# Shaping a minibinder against a dipteran tetraphosphatase

The target was the asymmetrical bis(5'-nucleosyl)-tetraphosphatase from Diptera, an enzyme that cleaves dinucleoside tetraphosphates. The site consisted of a β-strand available for backbone pairing, the loop leading into it and parts of nearby strands. The binder was a 64-residue protein with four strands and a helix.

Target sequence: MKKAAGFVLFRRLCGQIEYLLLKASYGDFHWSSPKGHVDPGEDDFTTALRETKEEAGYEEKDLIIHRDTPLTLNYQVKGKPKIVIYWLAELRDPNQEPILSEEHTALKWLTKEAAKECVGFKDNQDMIDKFHEMILAKDKK

Starting binder sequence: SLGYYLYRVGGYLIKIVVEKQDDGNYAVTVTVSNKKTKVTVTLIVDEADARRIAKALVDELEAQ

Predicted complex (target, then binder):
């Protein structure tokens, strides 16, 4: 069973909270937040940073990362189990353009309900809801 | 609301930005680029025309 790590990456633009989703050109071809498999000897957080840079061109300095937000997702794609740990991250400059990697065919910035529709899987939809609640809770402090 | 979509199609990147204007119209900006070329087109349409364009595309693809 392969473990992956990534960020639920969002931005604040024009009064909206939007989530970054990418479509892989390999594997199951599903839409997801930036993520990838954990390499031998690499910790999950380092994997999330590396994959975000590789897939969307955003480096650690471009992000506000909430290290106190880990959430592990267990779900199945075509009967195969997937385990992914995610942290919440915000893009510092909401106008900073992403760089779409050669391993992905598309990228979207989507509001919560559109992002939930795009990911499709119930566990991923619930995760977006949970992180969205965390964003709103932080805004109220 | 601002729609932002980026697609890789063949050797091109296609960026689509959809912005609702103050007058209720939509500005739809499409940029097609590769290493050598960048072309940008902006259409200003109302909601009805935007829906008509979207429907025409879906109808044509489903008729194939």
């Amino acid at each position: 069973m392969k473990k992956a790590a990534g960020f639920v990456l969002f931005r604040r633009l024009c009064g909206q909270i939007e989530y970054l989703l990418l479509k892989a050109s390999y594997g199951d071809f599903h839409w997801s937040s930036p993520k990838g498999h954990v390499d031998p000897g690499e910790d999950d957080f380092t994997t999330a940073l590396r994959e975000t840079k590789e897939e969307a061109g955003y480096e650690e300095k471009d992000l506000i990362i909430h290290r106190d937000t880990p959430l592990t997702l267990n779900y199945q794609v075509k009967g195969k189990p997937k385990i992914v740990i995610y942290w919440l991250a915000e893009l510092r400059d909401p106008n900073q353009e992403p760089i779409l990697s050669e391993e992905h065919t598309a990228l979207k910035w989507l509001t919560k309900e559109a992002a939930k529709e795009c990911v499709g899987f119930k566990d991923n939809q619930d995760m977006i809801d949970k992180f969205h609640e965390m964003i709103l809770a932080k805004d109220k402090k | 609301s601002l729609g932002y979509y980026l697609y890789r199609v063949g050797g091109y990147l296609i960026k689509i930005v959809v912005e609702k204007q103050d007058d209720g119209n939509y500005a739809v900006t499409v940029t097609v680029s590769n290493k050598k070329t960048k072309v940008t087109v902006t259409l200003i349409v109302d909601e009805a025309d935007a829906r008509r364009i979207a429907k025409a595309l879906v109808d044509e693809l489903e008729a194939q």

All structures and changes in binding described here were computed rather than measured.

In the starting design, the binder's first strand ran antiparallel to the target strand, with binder Tyr4, Leu6 and Arg8 making backbone hydrogen bonds to target Trp109, Leu107 and Thr105, respectively. Their side chains reached toward the target loop running from Glu97 to His104. Binder Lys15, on the second strand, added a salt bridge to target Glu97.

## Design 1: Y7I and E19R

Together, Y7I and E19R were predicted to hurt binding relative to the starting design. Binder Tyr7, on the first strand, had rested against target Ala106, while Glu19, on the second, had no lasting target contact. The variant could not be placed reliably on the target. Isoleucine may have covered the small alanine less well than a broad ring did, but the effects of the two edits could not be separated.

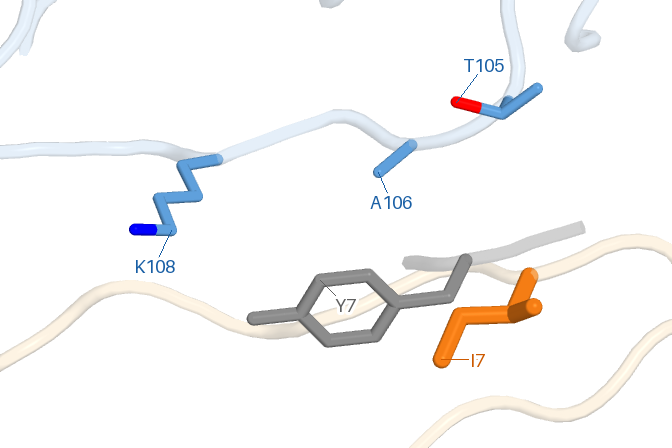
Binder edit Y7I beside target Thr105, Ala106 and Lys108, with the old side chain in gray, the new one in orange and target residues in blue. The close-ups each come from a single predicted structure, whose polar contacts are dashed; the text follows the consensus of the predictions, so the two can differ.

## Design 2: Y7I, L13M and E19R

For the binder carrying Y7I, L13M and E19R, the modelled association was disfavored relative to the start. Binder Leu13, on the second strand, had only grazed target Leu100. Methionine offered a longer, more flexible hydrophobic side chain, but adding it to the previous pair of edits did not restore a well-defined complex.

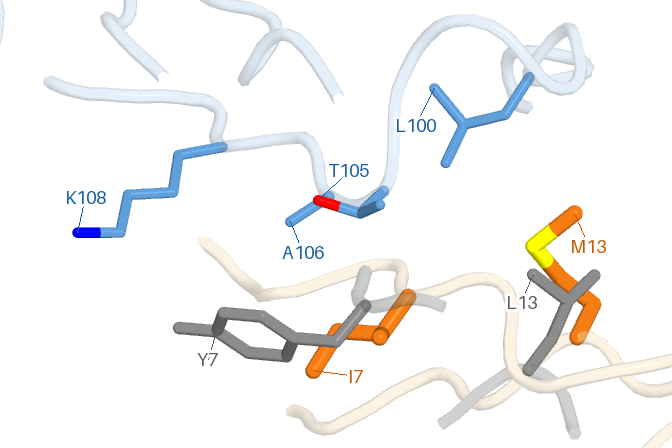
Binder edits Y7I and L13M with target Leu100, Thr105, Ala106 and Lys108.

## Design 3: Y7I and L13M

When only Y7I and L13M were applied to the starting binder, predicted binding went down. Keeping binder Glu19 still left the orientation uncertain, so the charge reversal could not be the sole problem. Loss of the ring over target Ala106 was common to all three variants, which made Y7I a plausible cause, although it was never tried alone.

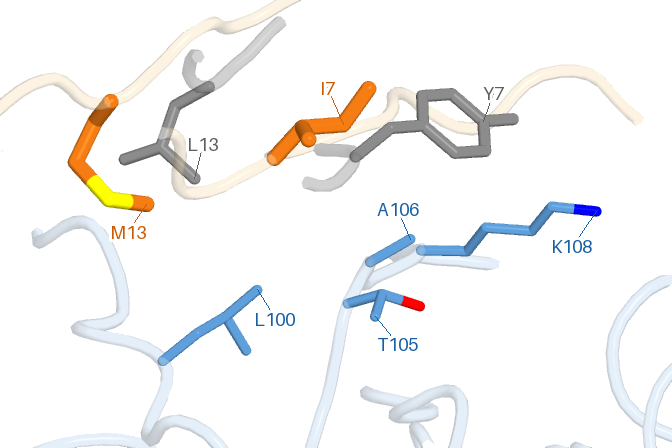
Binder edits Y7I and L13M near target Leu100 and Ala106.

## Design 4: V28I, I44V and E62D

Carrying V28I, I44V and E62D, the binder formed a predicted interaction weaker than that of the start. Binder Val28 lay on the third strand, Ile44 on the fourth and Glu62 on the helix, and none had touched the target consistently. Each edit added or removed just one carbon, yet no dependable binding mode emerged. The contacts did not explain this result.

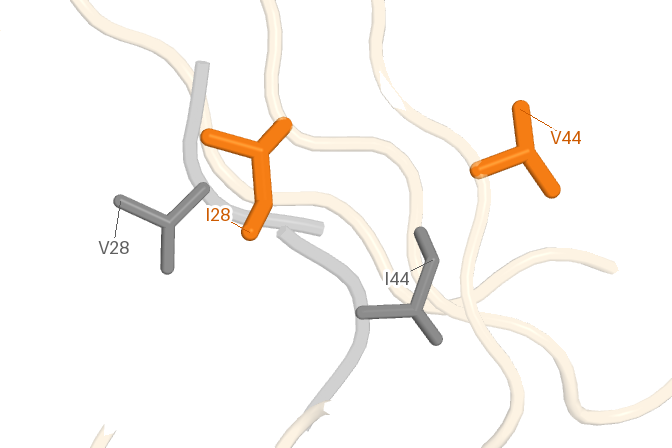
Binder edits V28I and I44V, with no target residue near enough to be drawn.

## Design 5: Y5I, Y7F and R8L

With Y5I, Y7F and R8L, the binder was expected to attach less firmly than the start. Binder Tyr5 had leaned on target Lys108. Binder Arg8 had hydrogen-bonded to the backbone of target Leu100 and Ser101 while lying against Glu102 and Thr105. A leucine side chain cannot donate such bonds, and the other edits removed a ring at position 5 and a hydroxyl at position 7. Any of these losses might have left the variant without a clear placement.

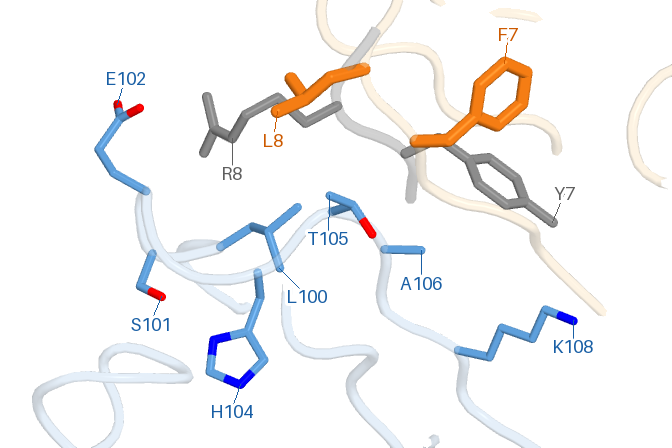
Binder edits R8L and Y7F, overlaid on the earlier pose, near target Leu100, Ser101, Glu102 and Ala106.

## Design 6: Y7W and V17K

The Y7W and V17K edits were computed to impair binding relative to the start, and the position of the binder remained unresolved. Tryptophan enlarged the ring that had covered target Ala106. Lysine put a charge on the second strand, where binder Val17 had made no regular target contact. Crowding by the ring and loss of a strand-favoring valine were both possible explanations.

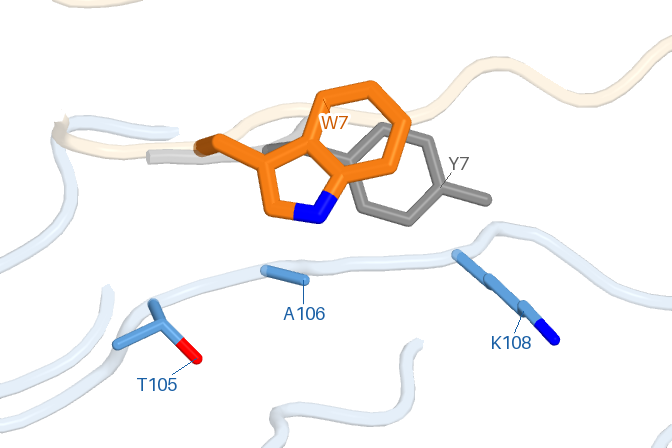
Binder edit Y7W beside target Thr105, Ala106 and Lys108.

## Design 7: R8I, L13D and K15H

With R8I, L13D and K15H, association was predicted to be less favorable than for the start. Isoleucine removed the arginine's hydrogen-bond donors, aspartate brought a charge near hydrophobic target Leu100, and the shorter, mostly neutral histidine replaced the lysine paired with target Glu97. No convincing complex was obtained, perhaps because the binder had become more negative opposite an acidic loop.

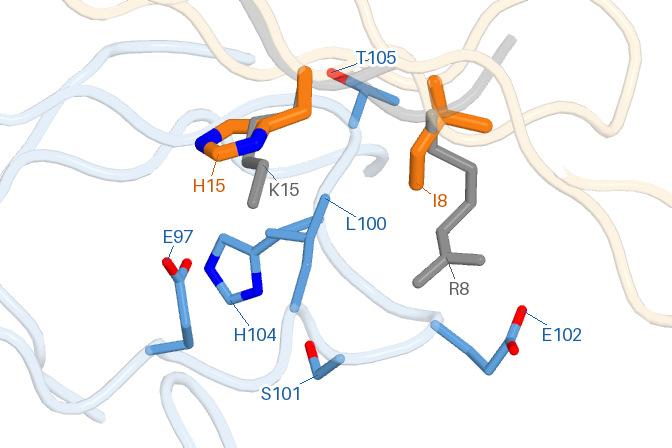
Binder edits R8I and K15H, overlaid on the earlier pose, with target Glu97, Leu100, Ser101 and Glu102.

## Design 8: L13M and T37S

Applying L13M and T37S to the start lowered predicted binding and left the docking uncertain. Binder position 13 stayed hydrophobic near target Leu100, and Thr37 lay in a binder loop with no persistent target contact. The contacts offered no clear cause, though sensitivity to such mild edits suggested that the starting pose was easily upset.

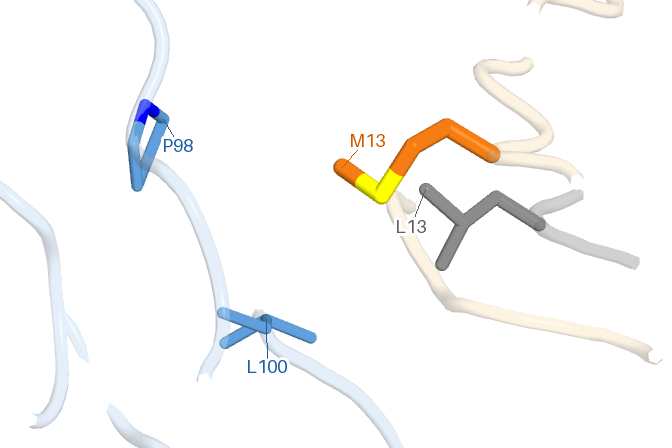
Binder edit L13M near target Pro98 and Leu100.

## Design 9: L2G, Y4L and L6E

The binder carrying L2G, Y4L and L6E formed a weaker modelled interaction than the start, with no settled orientation. Binder Leu2 had touched target Leu13, and binder Leu6 had touched target Leu100. Binder Tyr4 had nestled among target Glu97, Pro98, Leu107 and Trp109, hydrogen-bonding to Glu97. The edits removed hydrophobic surface and the tyrosine hydroxyl while adding an acid near Glu97, all plausible costs.

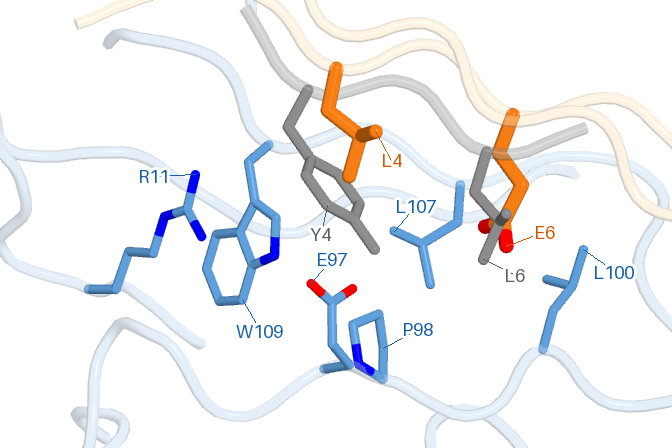
Binder edits Y4L and L6E, overlaid on the earlier pose, with target Glu97, Pro98, Leu100, Leu107 and Trp109.

## Design 10: L13M, E19R and D46P

Carrying L13M, E19R and D46P, the binder was predicted to attach far more firmly than the start. Binder Met13 now packed against target Leu100, while binder Arg19 sat near target Arg11, an apparently unfavorable pairing of like charges. Pro46, in a binder loop, stayed out of steady contact.

Elsewhere, binder Tyr5 reached target Leu110, Arg8 bonded to the backbone of target His104, and Glu62 formed a salt bridge with target Lys108. Binder Leu2 and Leu6 lost their packing against target Leu13 and Leu100, respectively.

L13M and E19R had both appeared in poorer designs, so proline may have contributed by stiffening its loop, but no variant isolated it. All three edits were carried forward in what became the best design so far.

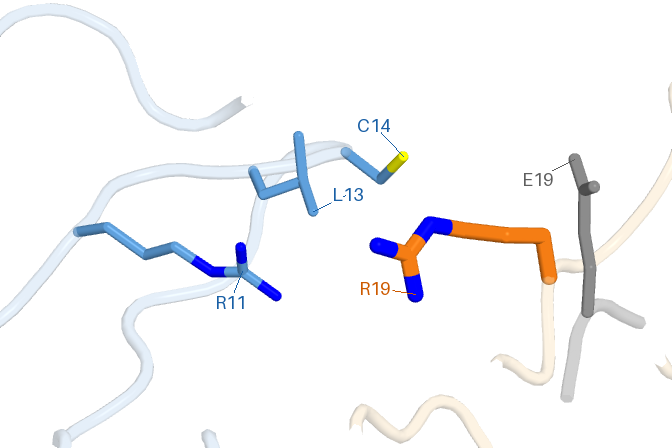
Binder edit E19R near target Arg11, Leu13 and Cys14.

## Design 11: Y4H, Y5K and M13A

The Y4H, Y5K and M13A edits were predicted to hurt binding greatly relative to design 10, and no reliable complex emerged. Histidine offered a smaller, more polar ring at binder position 4, lysine put a positive charge beside target Lys108, and alanine was probably too short to reach target Leu100. Packing may therefore have suffered at all three positions.

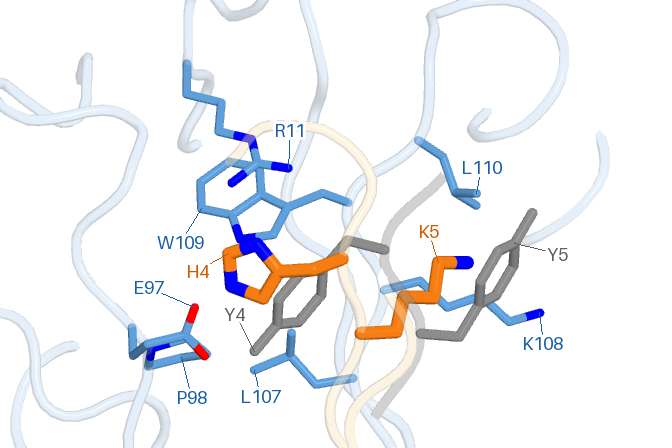
Binder edits Y4H and Y5K, overlaid on the earlier pose, with target Glu97, Lys108, Trp109 and Leu110.

## Design 12: Y4R, L6F and E62G

For the binder carrying Y4R, L6F and E62G, computed association was strongly disfavored relative to design 10. Arginine replaced the ring lying against target Pro98 and Trp109, and phenylalanine added bulk to the paired strand. Glycine removed the acidic partner of target Lys108 and may also have loosened the binder's helix. The variant had no trustworthy placement, and no single edit could be blamed.

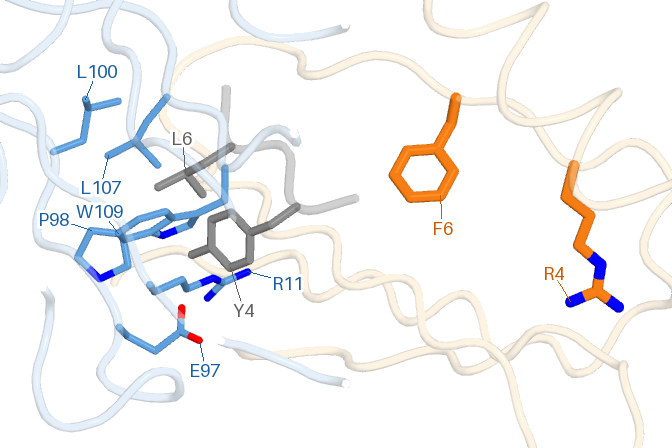
Binder edits Y4R and L6F, overlaid on the earlier pose, with target Pro98, Leu100, Leu107 and Trp109.

## Design 13: Y4W, R8M and R19L

When Y4W, R8M and R19L were applied to design 10, predicted binding fell sharply. Binder Trp4 kept the tyrosine's packing partners and backbone pairing but lost the hydrogen bond to target Glu97. Binder Met8 touched target Leu100 but gave up the arginine's bonds to the loop backbone, its salt bridge with Glu102 and its pairing with Thr105. Binder Leu19 removed the like charge near target Arg11 and merely brushed Cys14.

Binder Lys15 gained packing against target Glu97, but Tyr5 and Met13 lost theirs against target Leu110 and Leu100. The new contacts apparently could not compensate for these polar and hydrophobic losses.

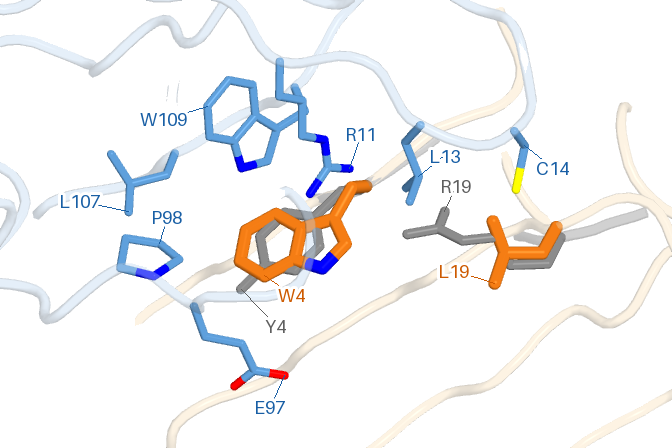
Binder edits Y4W and R19L with target Arg11, Cys14, Glu97 and Trp109.

## Design 14: L6R and R8I

Carrying L6R and R8I, the binder formed a predicted interaction far weaker than that of design 10. Binder Arg6 made a salt bridge with target Glu97, bonded to the backbone of Pro98 and lay against Leu107, while binder Arg19 paired with target Glu18. However, binder Ile8 retained only the backbone pairing with target Thr105, and binder Tyr4 and Met13 lost their packing against target Pro98 and Leu100. An arginine at position 6 thus seemed a poor substitute for one at position 8, despite the new salt bridges.

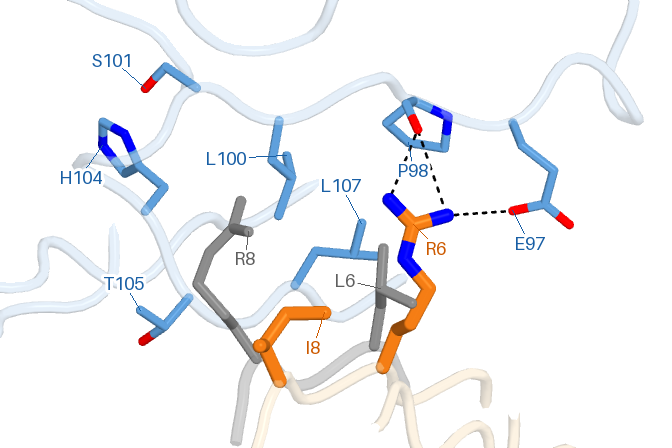
Binder edits L6R and R8I with target Glu97, Pro98, Thr105 and Leu107.

## Design 15: L6M and E62Y

With L6M and E62Y, the binder was expected to attach far less firmly than design 10. Binder Met6 kept its backbone pairing and reached target Leu100, but Tyr62 made no lasting contact in place of the salt bridge to target Lys108. Packing of binder Tyr5 against target Leu110, and of Arg8 against target Glu102, also disappeared. Losing the acid on the helix was a plausible cause, though methionine could have disturbed its neighbors too.

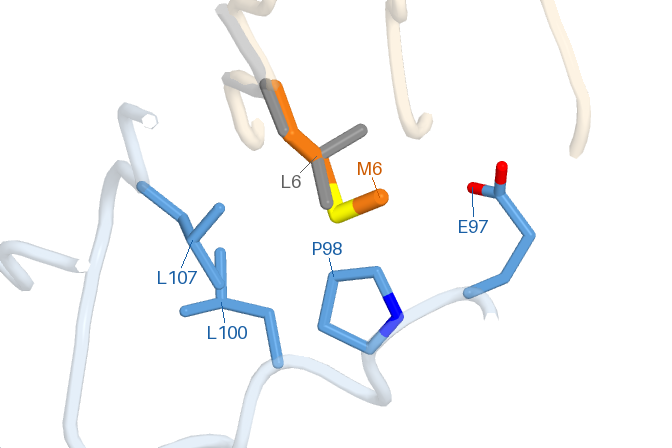
Binder edit L6M with target Glu97, Pro98, Leu100 and Leu107.

## Design 16: Y5E, T29V and E62D

The Y5E, T29V and E62D edits severely hurt predicted binding relative to design 10 and left the complex ill defined. Glutamate replaced the binder ring that had spanned target Lys108 and Leu110, and any attraction to the lysine may have been too little to repay that packing. Binder Thr29, on the third strand, had no stable target contact, while Asp62 kept the helix's negative charge on a shorter side chain.

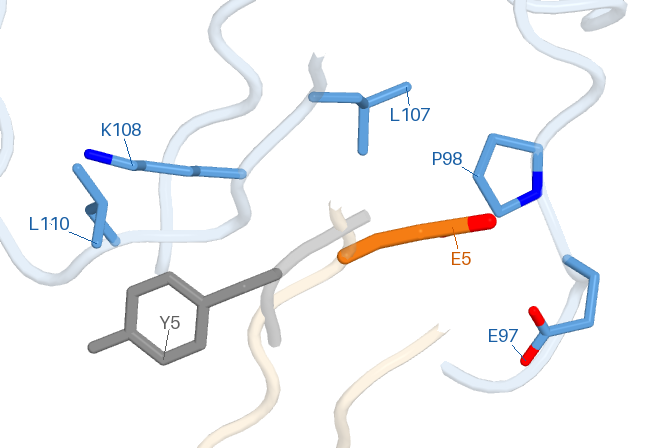
Binder edit Y5E, overlaid on the earlier pose, near target Leu107, Lys108 and Leu110.

## Design 17: A54L and E62D

For the binder carrying A54L and E62D, predicted association was favored over design 10. Both positions lay on the binder's helix. Asp62 preserved the salt bridge with target Lys108 and added a backbone hydrogen bond to target Lys23, although binder Arg8 lost its bond to target His104. Leu54, like the alanine before it, made no consistent target contact and may have acted through packing within the binder.

E62D had also appeared in designs 4 and 16, so any benefit from it seemed to depend on the accompanying edits. Both edits were carried forward in the new best design so far.

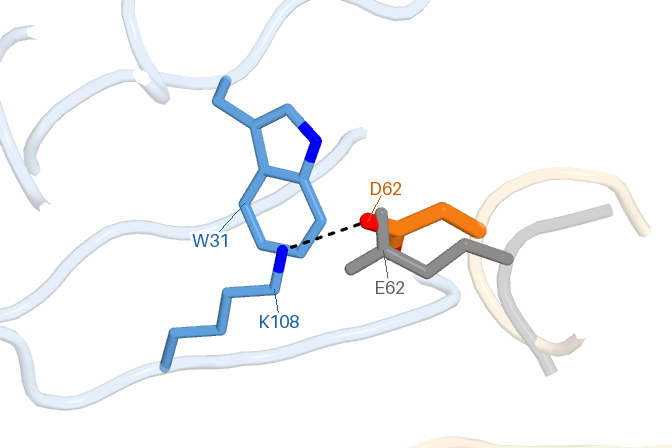
Binder edit E62D near target Trp31 and Lys108.

## Design 18: L6A, R8K and K15N

When L6A, R8K and K15N were applied to design 17, predicted binding dropped steeply. Binder Ala6 still paired with target Leu107 and packed against it. Binder Lys8 bonded to the backbone of target Ser101 and His104, but lacked the arginine's hydrogen bond to Leu100 and salbridge with Glu102. Target Glu97 lost both its salt bridge with binder position 15 and its hydrogen bond with Tyr4. Strand pairing thus survived, but was apparently insufficient once the loop's glutamates lost these partners.

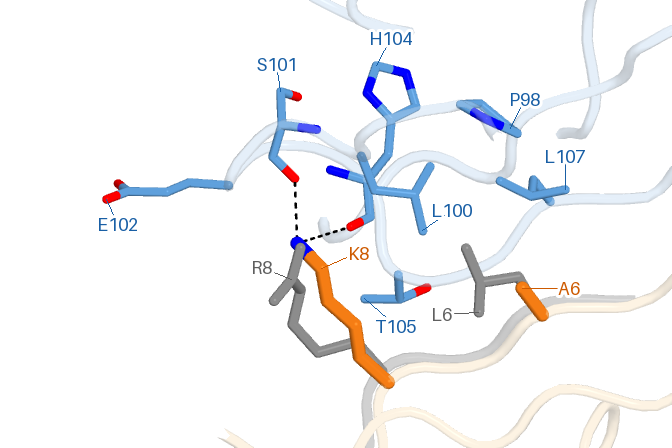
Binder edits R8K and L6A with target Leu100, Ser101, Glu102, His104 and Leu107.

## What this target wants from a binder

Design 17 was the best overall, with a confidently modelled interface and far better predicted binding than the start. It carried L13M, E19R, D46P, A54L and E62D.

Final binder sequence: SLGYYLYRVGGYMIKIVVRKQDDGNYAVTVTVSNKKTKVTVTLIVPEADARRILKALVDELDAQ

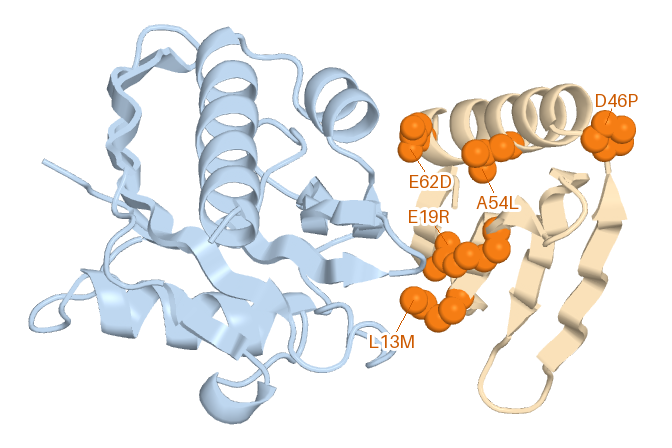
The whole final complex, with the target in pale blue, the binder in pale orange and side chains that differ from the start as orange spheres.

The predictions favored a binder strand paired through positions 4, 6 and 8 with target Trp109, Leu107 and Thr105. Tyrosine suited position 4, where it combined ring packing with a hydrogen bond to target Glu97. Arginine suited position 8, where it engaged both the target's loop backbone and Glu102. Between them, the best design retained Leu6, along with tyrosines at position 5, over target Lys108 and Leu110, and position 7, over target Ala106.

Around this strand, the favored binder offered hydrophobic Met13 to target Leu100, positive Lys15 to target Glu97 and an acid at position 62 to target Lys108. Binder Arg19, Pro46 and Leu54 belonged to favored combinations, but their individual contributions remained unknown.

The predictions disfavored designs that replaced the first strand's tyrosines, exchanged Arg8 even for lysine, or removed the charge at position 15 or 62. Because every design combined edits, these preferences are inferences, best applied together: preserve the strand pairing, cover the neighboring hydrophobic side chains, and give target Glu97, Glu102 and Lys108 partners of opposite charge.